Designing a minibinder against a DUF3231 family protein

A lone arginine stands out on the site of interest in this DUF3231 family protein from Pseudomonadota. It is the only charged residue on a largely hydrophobic helical face, which is bordered by a loop. Our starting binder has 78 residues and lays two helices against this surface.

Target sequence: MSDIADVIDRAEINEPLGRTAFSDFPERLYTQANQGNGSLSASEFVSVVMGFLREYVCIGQCNLHIAAAKDPDLKEAIRIYMDDVCFPNLHEMKKILEDGGYMLPAPLDEATLPDQVPAVETNATTDRMISIAHWFDTHGFMVLWNTFAAMSQNTEVRAAFVRAWHRAERWHVAYHQIAVNKGHMMPMPNMDAKGMMRTVMMGG

Starting binder: SEERFYAELALRYAVANAKNRNDRDMLRDMLRALADLMKASGDDELVDFIEDLADDVDDYDSFDDIGDAVEEWIEENN

Predicted structure:
């Protein structure tokens, strides 16, 4: 319990580093296709839509994992992850689409209700599988958000993706530590250079 | 296949938004941006479909026909 609380240190995880770093950029350094009117470039639109869809599905997966997990610490970590990462990201992507006057995904609107938990049999999923899945998922989100930020010229859109990247990075660390602390994953041993040095010195 | 799942949803949203705005140039641009994004996935069949659709957006009688082409492709290619 305390290890999870230490990892979730709200001061570092909740700082909007990306917003601060990019909100100070001079507007003239960007090529502005839709500055100041909420419209998105094609690249920004597809990036925001993809981010929204992935978080939408991720929230559903989190609810399934909370239902399936047996360890109350793991359930609580996933709830905090949803509150601090998934919902903020979803809300930022949704707001960007709404500000541009874009339609939201109709087939998924009902499934984005934050408190909806699917009535699904979940006894085939173990706590180890859940914690490792979240560790992998946060790595995938880091790659995703980095790509989308690079494709964005609108400073507000780009900053949203950079914030999403930082949220994913912090929780990639958090899920790794949870998995190790719970015995779901072994700590990765540091590479020992001593054997390599002996090989080079002896003849290589 | 996970990447294909999201791209297929994004295709539907691109058509829906372009239809709402009655703007085929917007659709073409969105489809090309999506195709460019999906090149990293290595799903050449998906990328080729999206690029061909983008090239042909003016050849369809309506956005509904474009949407039908998307749904037919998705059904046939899972």
């Amino acid at each position: 319990m305390s290890d999870i609380a230490d990892v979730i240190d709200r001061a570092e995880i909740n700082e909007p580093l990306g917003r601060t770093a990019f909100s100070d950029f001079p507007e003239r350094l960007y090529t502005q296709a839709n500055q100041g009117n909420g419209s998105l470039s094609a690249s920004e639109f597809v990036s925001v839509v993809m981010g929204f869809l992935r978080e939408y599905v991720c929230i559903g997966q989190c609810n399934l994992h909370i239902a399936a997990a047996k360890d109350p610490d793991l359930k609580e970590a996933i709830r905090i992850y949803m509150d601090d990462v998934c919902f903020p990201n979803l809300h930022e992507m949704k707001k960007i689409l709404e500000d541009g006057g874009y339609m939201l995904p109709a087939p998924l609107d009902e499934a984005t209700l934050p408190d909806q938990v699917p009535a699904v049999e979940t006894n085939a999923t173990t706590d180890r599988m859940i914690s490792i899945a979240h560790w992998f998922d946060t790595h995938g989100f880091m790659v995703l958000w980095n790509t989308f930020a690079a494709m964005s010229q609108n400073t507000e859109v780009r900053a949203a993706f950079v914030r999403a990247w930082h949220r994913a990075e912090r929780w990639h660390v958090a899920y790794h530590q949870i998995a190790v602390n719970k015995g779901h994953m072994m700590p990765m041993p540091n590479m020992d250079a001593k054997g390599m040095m002996r090989t080079v010195m002896m003849g290589g | 296949s996970e990447e294909r799942f999201y791209a297929e949803l994004a295709l539907r949203y691109a058509v829906a938004n372009a239809k709402n705005r009655n703007d085929r140039d917007m659709l073409r641009d969105m489809l090309r941006a999506l195709a460019d994004l999906m090149k990293a996935s290595g799903d050449d069949e998906l990328v080729d479909f999206i690029e061909d659709l983008a090239d042909d957006v003016d050849d369809y009688d309506s956005f509904d026909d474009i949407g039908d082409a998307v749904e037919e492709w998705i059904e046939e290619n899972n």

Binder helix 1 runs from that arginine, the target's R54, past M50 and L53 to the loop around Y102 and M103. Helix 2 rests on the target's A42, F45, V46 and F148. All structures and binding effects here come from computation, and none is measured in a laboratory. Each design is made from the best one so far, the incumbent, and compared with it. Mutations are always in the binder.

1. E3M replaces a helix 1 glutamate that forms a salt bridge with the target's R54. The design scores far below the incumbent. Methionine packs on the target's L144 instead, and binder L37 picks up target M50, but these hydrophobic contacts apparently cannot make up for the lost charge pair.

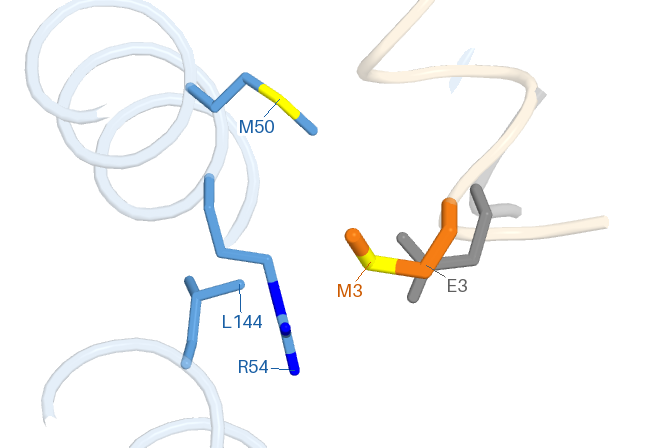
E3M beside target M50, R54 and L144, with the old side chain in gray, the new one in orange and target residues in blue. Throughout, dashed lines are the polar contacts of just the one model drawn; the discussion ignores those that don't recur across predictions.

2. D29Y puts a large aromatic on helix 2, where the aspartate only grazes the target's A42. It ranks worse. The tyrosine does no more than graze A42 either, and binder F5 gains a contact with target Q116. The contacts do not explain the drop.

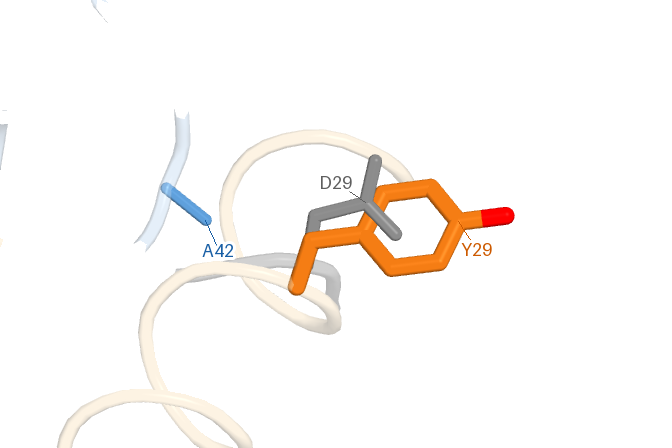
D29Y beside target A42.

3. A18G removes the methyl group of a helix 1 alanine that has no steady contact with the target. This is expected to hurt binding. Glycine makes no steady contact either, so the cost probably lies within the binder: glycine favors a helix much less than alanine does.

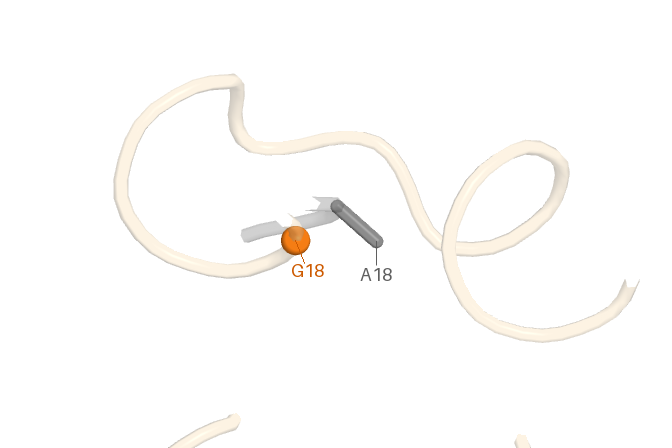
A18G, with no target residue close enough to be drawn.

4. A33P changes a helix 2 alanine that packs on the target's A42 and V46. The result is a large predicted loss. Proline keeps A42 but trades V46 for S43, while binder L37 gains target M50. Lacking an amide hydrogen, proline probably distorts the helix just where it lies close to the target.

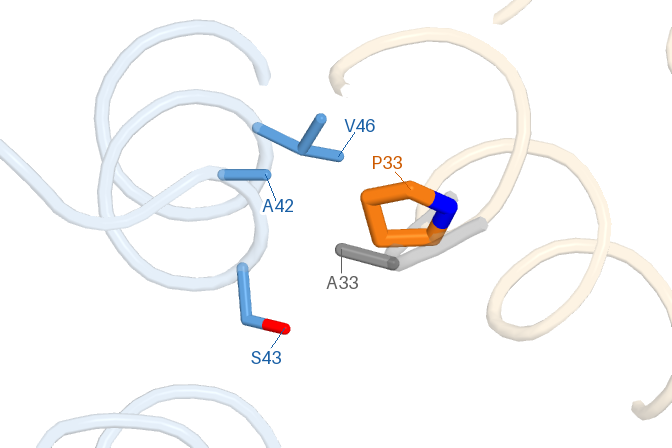
A33P with target A42, S43 and V46.

5. Y6D swaps a helix 1 tyrosine, which packs on the target's M50, L53, R54 and V57, for a short acid. The design scores below the incumbent. Aspartate forms a salt bridge with R54 but gives up the tyrosine's packing. Binder L9 also loses target L53, though binder L37 gains M50. Covering this hydrophobic patch seems to be worth more than another charge pair with the arginine.

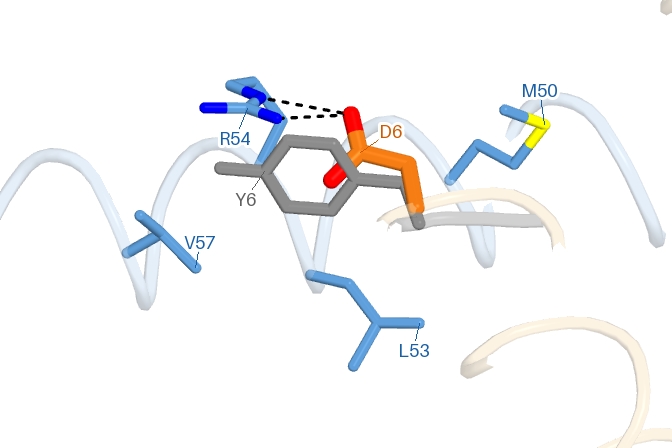
Y6D with target M50, L53, R54 and V57.

6. E3K reverses the charge of the glutamate that pairs with the target's R54. It is predicted to impair binding severely. Lysine finds no steady contact and would tend to be repelled by the arginine. Since a neutral and a positive replacement both fare badly, the acid itself is probably what matters here.

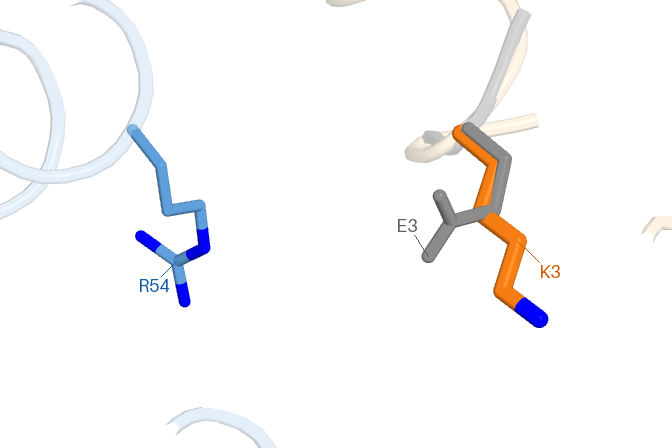
E3K near target R54.

7. N20H/A33T alters both helices: N20 packs on the target's M103, and A33 on its A42 and V46. The pair ranks far worse. Histidine still touches M103, threonine adds S43 to the alanine's contacts, and binder L37 gains target M50. A β-branched residue may fit poorly at position 33, which would agree with the proline result, but the histidine could also be responsible.

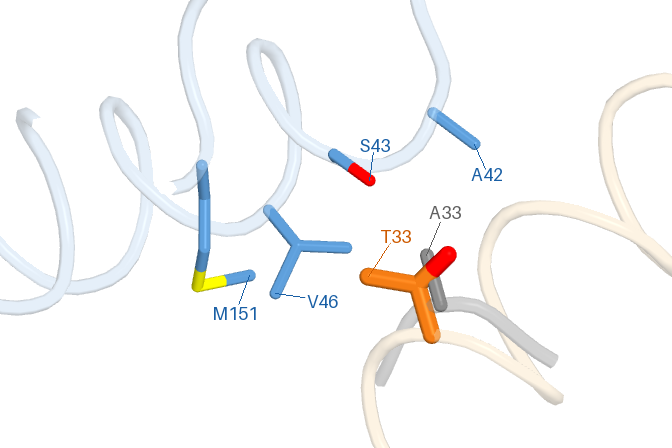
A33T with target A42, S43, V46 and M151.

8. A7D/A16L changes two helix 1 alanines, the first brushing the target's M50 and the second packing on its M103. This comes out as a predicted loss, and the starting design remains the incumbent. Both new residues keep the old contacts and add none. An acid beside a methionine may be unfavorable, or leucine may be too bulky, but the two effects cannot be separated.

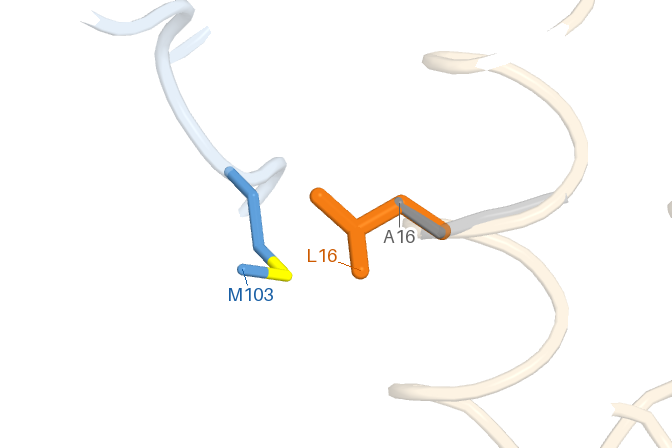
A16L beside target M103.

9. Y6I/L37E replaces the tyrosine on the target's M50, L53, R54 and V57, along with a helix 2 leucine on its F148. The design scores above the incumbent and takes its place. Unlike the earlier aspartate, I6 keeps the packing on M50, R54 and V57. E37 packs on the target's V46 and M151 and hydrogen-bonds to its S47. Binder F5 also gains target V57, and binder L34 gains M50. The helices may be seated better, though neither mutation can be credited alone.

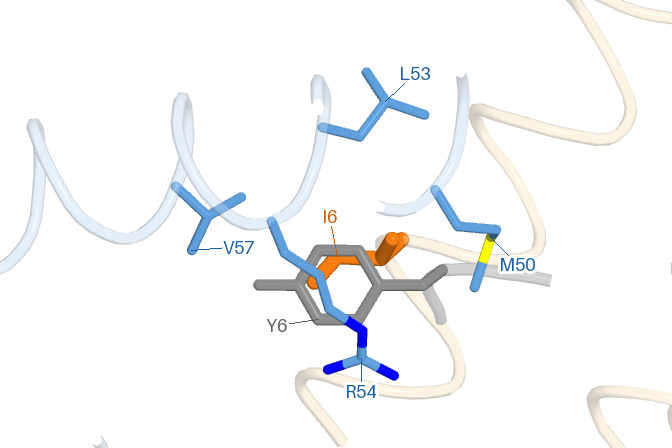
Y6I with target M50, L53, R54 and V57.

10. A10D introduces an acid on helix 1, where the alanine lightly touches the target's V49, M50 and L53. It ranks far worse. No reliable binding pose emerges, so there are no new contacts to read. The likely problem is that a carboxylate among these hydrophobic side chains would lose its water without gaining a polar partner.

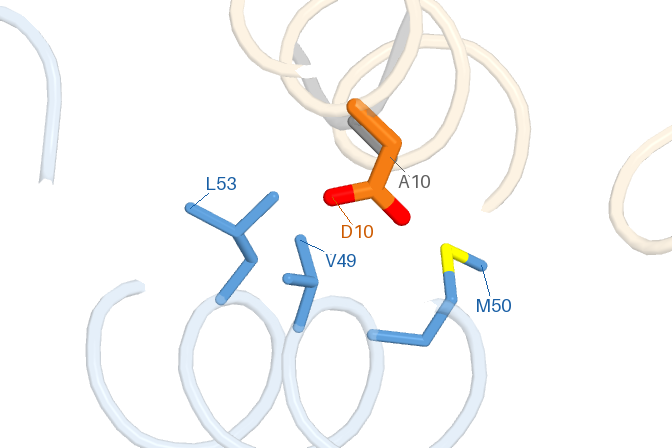
A10D laid onto the earlier design's pose, with target V49, M50 and L53.

11. L9N makes a helix 1 position polar where leucine packs on the target's L53 and L108. The mutation is expected to help binding, and it joins Y6I/L37E in the incumbent. Asparagine keeps only L53, and binder E37 loses its contacts with target V46, S47 and M151. The contacts offer no explanation for the gain, a reminder that a better-ranked design need not touch more of the target.

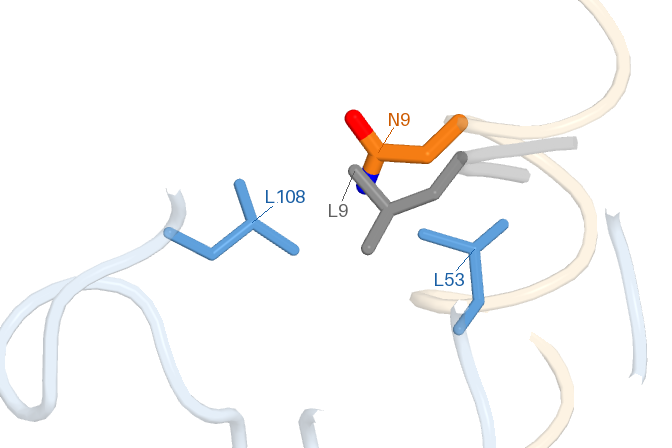
L9N with target L53 and L108.

12. Y13H puts a smaller, more polar ring on helix 1, where tyrosine packs on the target's V49, L104 and P105. The design ranks about level with the incumbent, which stays. Histidine keeps those contacts, packs on the target's M103 and hydrogen-bonds to its backbone. Binder E2 gains a salt bridge with target R54, and binder E37 recovers V46 and S47. The new polar interactions may only repay the cost of shedding water.

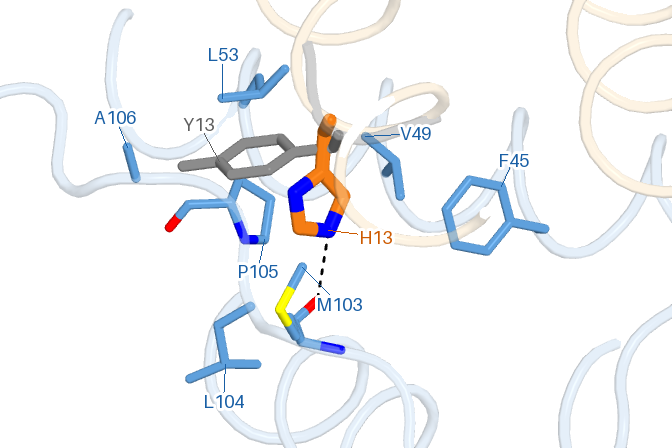
Y13H with nearby target residues, including V49, M103, L104 and P105.

13. Y13I replaces the same tyrosine, on the target's V49, L104 and P105, with a branched aliphatic side chain. This is a predicted gain, and it is carried forward. Isoleucine holds those contacts and adds the target's L53 and L108. Binder E2 pairs with target R54, F5 gains target Y56 and N9 gains L108, while binder L34 loses M50. The E2 salt bridge also appears with histidine, so the likelier cause is a better hydrophobic fit between the target's helix and loop.

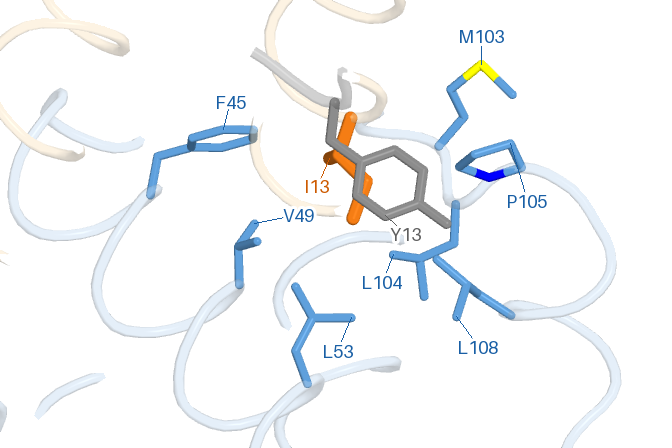
Y13I with nearby target residues, including V49, L53, L104, P105 and L108.

14. N17M changes a helix 1 asparagine that packs on the target's F45 and Y102 and hydrogen-bonds to the backbone of its M103. The design scores far below the incumbent. Methionine preserves the packing but not the hydrogen bond. Binder A14 gains target F45 and N20 bonds to the backbone of target G101, while binder R21 and M38 lose their packing on Y102 and M50, respectively. The asparagine's bond probably holds helix 1 in register with the loop.

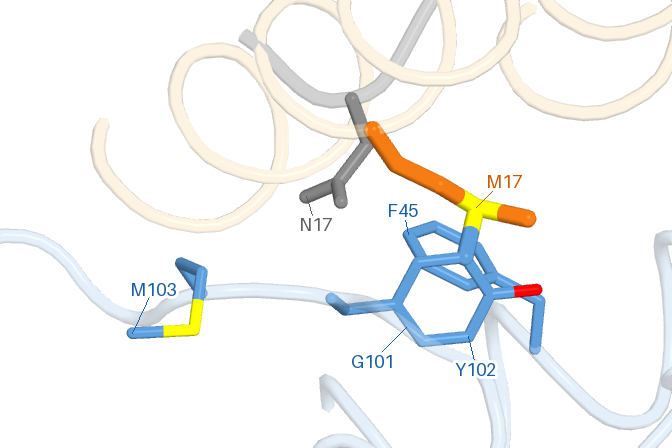
N17M with target F45, G101, Y102 and M103.

15. N17L/M30F replaces that asparagine, with its contacts to the target's F45, Y102 and M103, and a helix 2 methionine that packs on F45. The pair is predicted to impair binding greatly. Leucine retains only Y102. Phenylalanine spreads over the target's F45, V46 and V49, and binder F5 gains target P118. The missing backbone bond is again a suspect, though this design cannot apportion the loss.

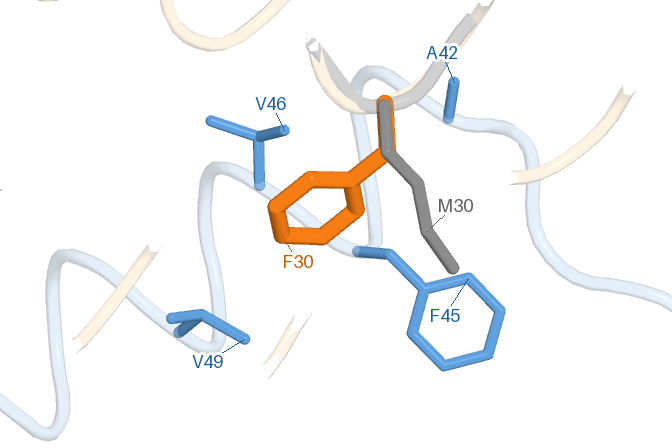
M30F with target A42, F45, V46 and V49.

16. N17L alone swaps the asparagine that touches the target's F45 and Y102 and bonds to M103 for a nonpolar residue of similar shape. It ranks far worse. Leucine packs on both aromatics but makes no hydrogen bond. Binder E2 loses target R54, and binder I13 loses L104 and L108. N17L is thus enough for a large predicted loss, leaving the effect of M30F unknown. Every replacement tried here loses the M103 bond, which points to the amide as the important feature.

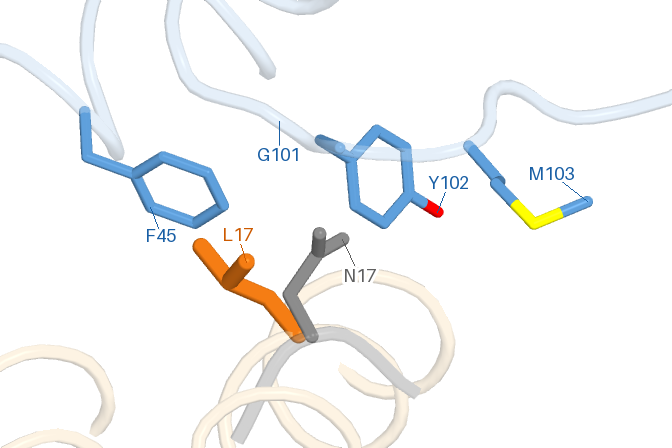
N17L with target F45, G101, Y102 and M103.

The best design overall is design 13, carrying Y6I/L9N/Y13I/L37E. It ranks far better than the start, and its interface is predicted with confidence.

Final binder: SEERFIAENALRIAVANAKNRNDRDMLRDMLRALADEMKASGDDELVDFIEDLADDVDDYDSFDDIGDAVEEWIEENN

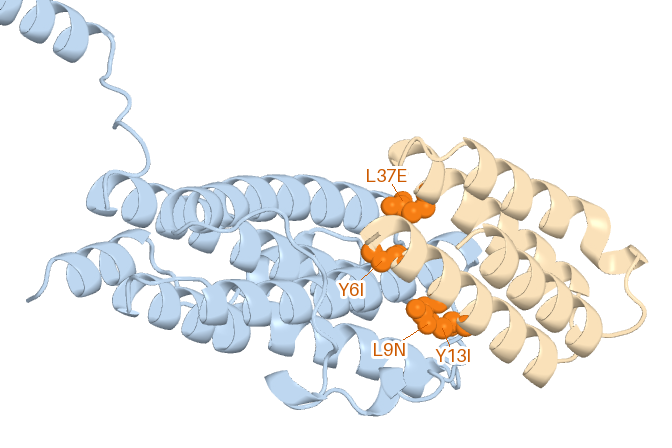
The whole final complex, with the target in pale blue, the binder in pale orange and the side chains that differ from the start as orange spheres.

For this target, the predictions favor a hydrophobic stripe along helix 1 with a polar anchor at each end. At one end, binder position 3 wants an acid to pair with the target's R54, joined in the final model by binder E2. At the other, position 17 wants asparagine to bond to the backbone of target M103, with binder R21 bonding to the G100 backbone nearby. In between, the favored design has isoleucine at position 6, over the target's M50, L53 and V57, and at position 13, against its V49, L53, L104, P105 and L108. Position 10 is best left as alanine, and position 9 does better with asparagine than with leucine.

On helix 2, the predictions favor keeping alanine at position 33, against the target's A42 and V46. Binder M30, L34 and M38 supply further hydrophobic packing. E37 ends up on the target's M50 and F148, although its own contribution is never isolated. The models argue against acids at positions 6 and 10, glycine at 18, tyrosine at 29 and proline at 33, and against trading either polar anchor for a hydrophobic side chain.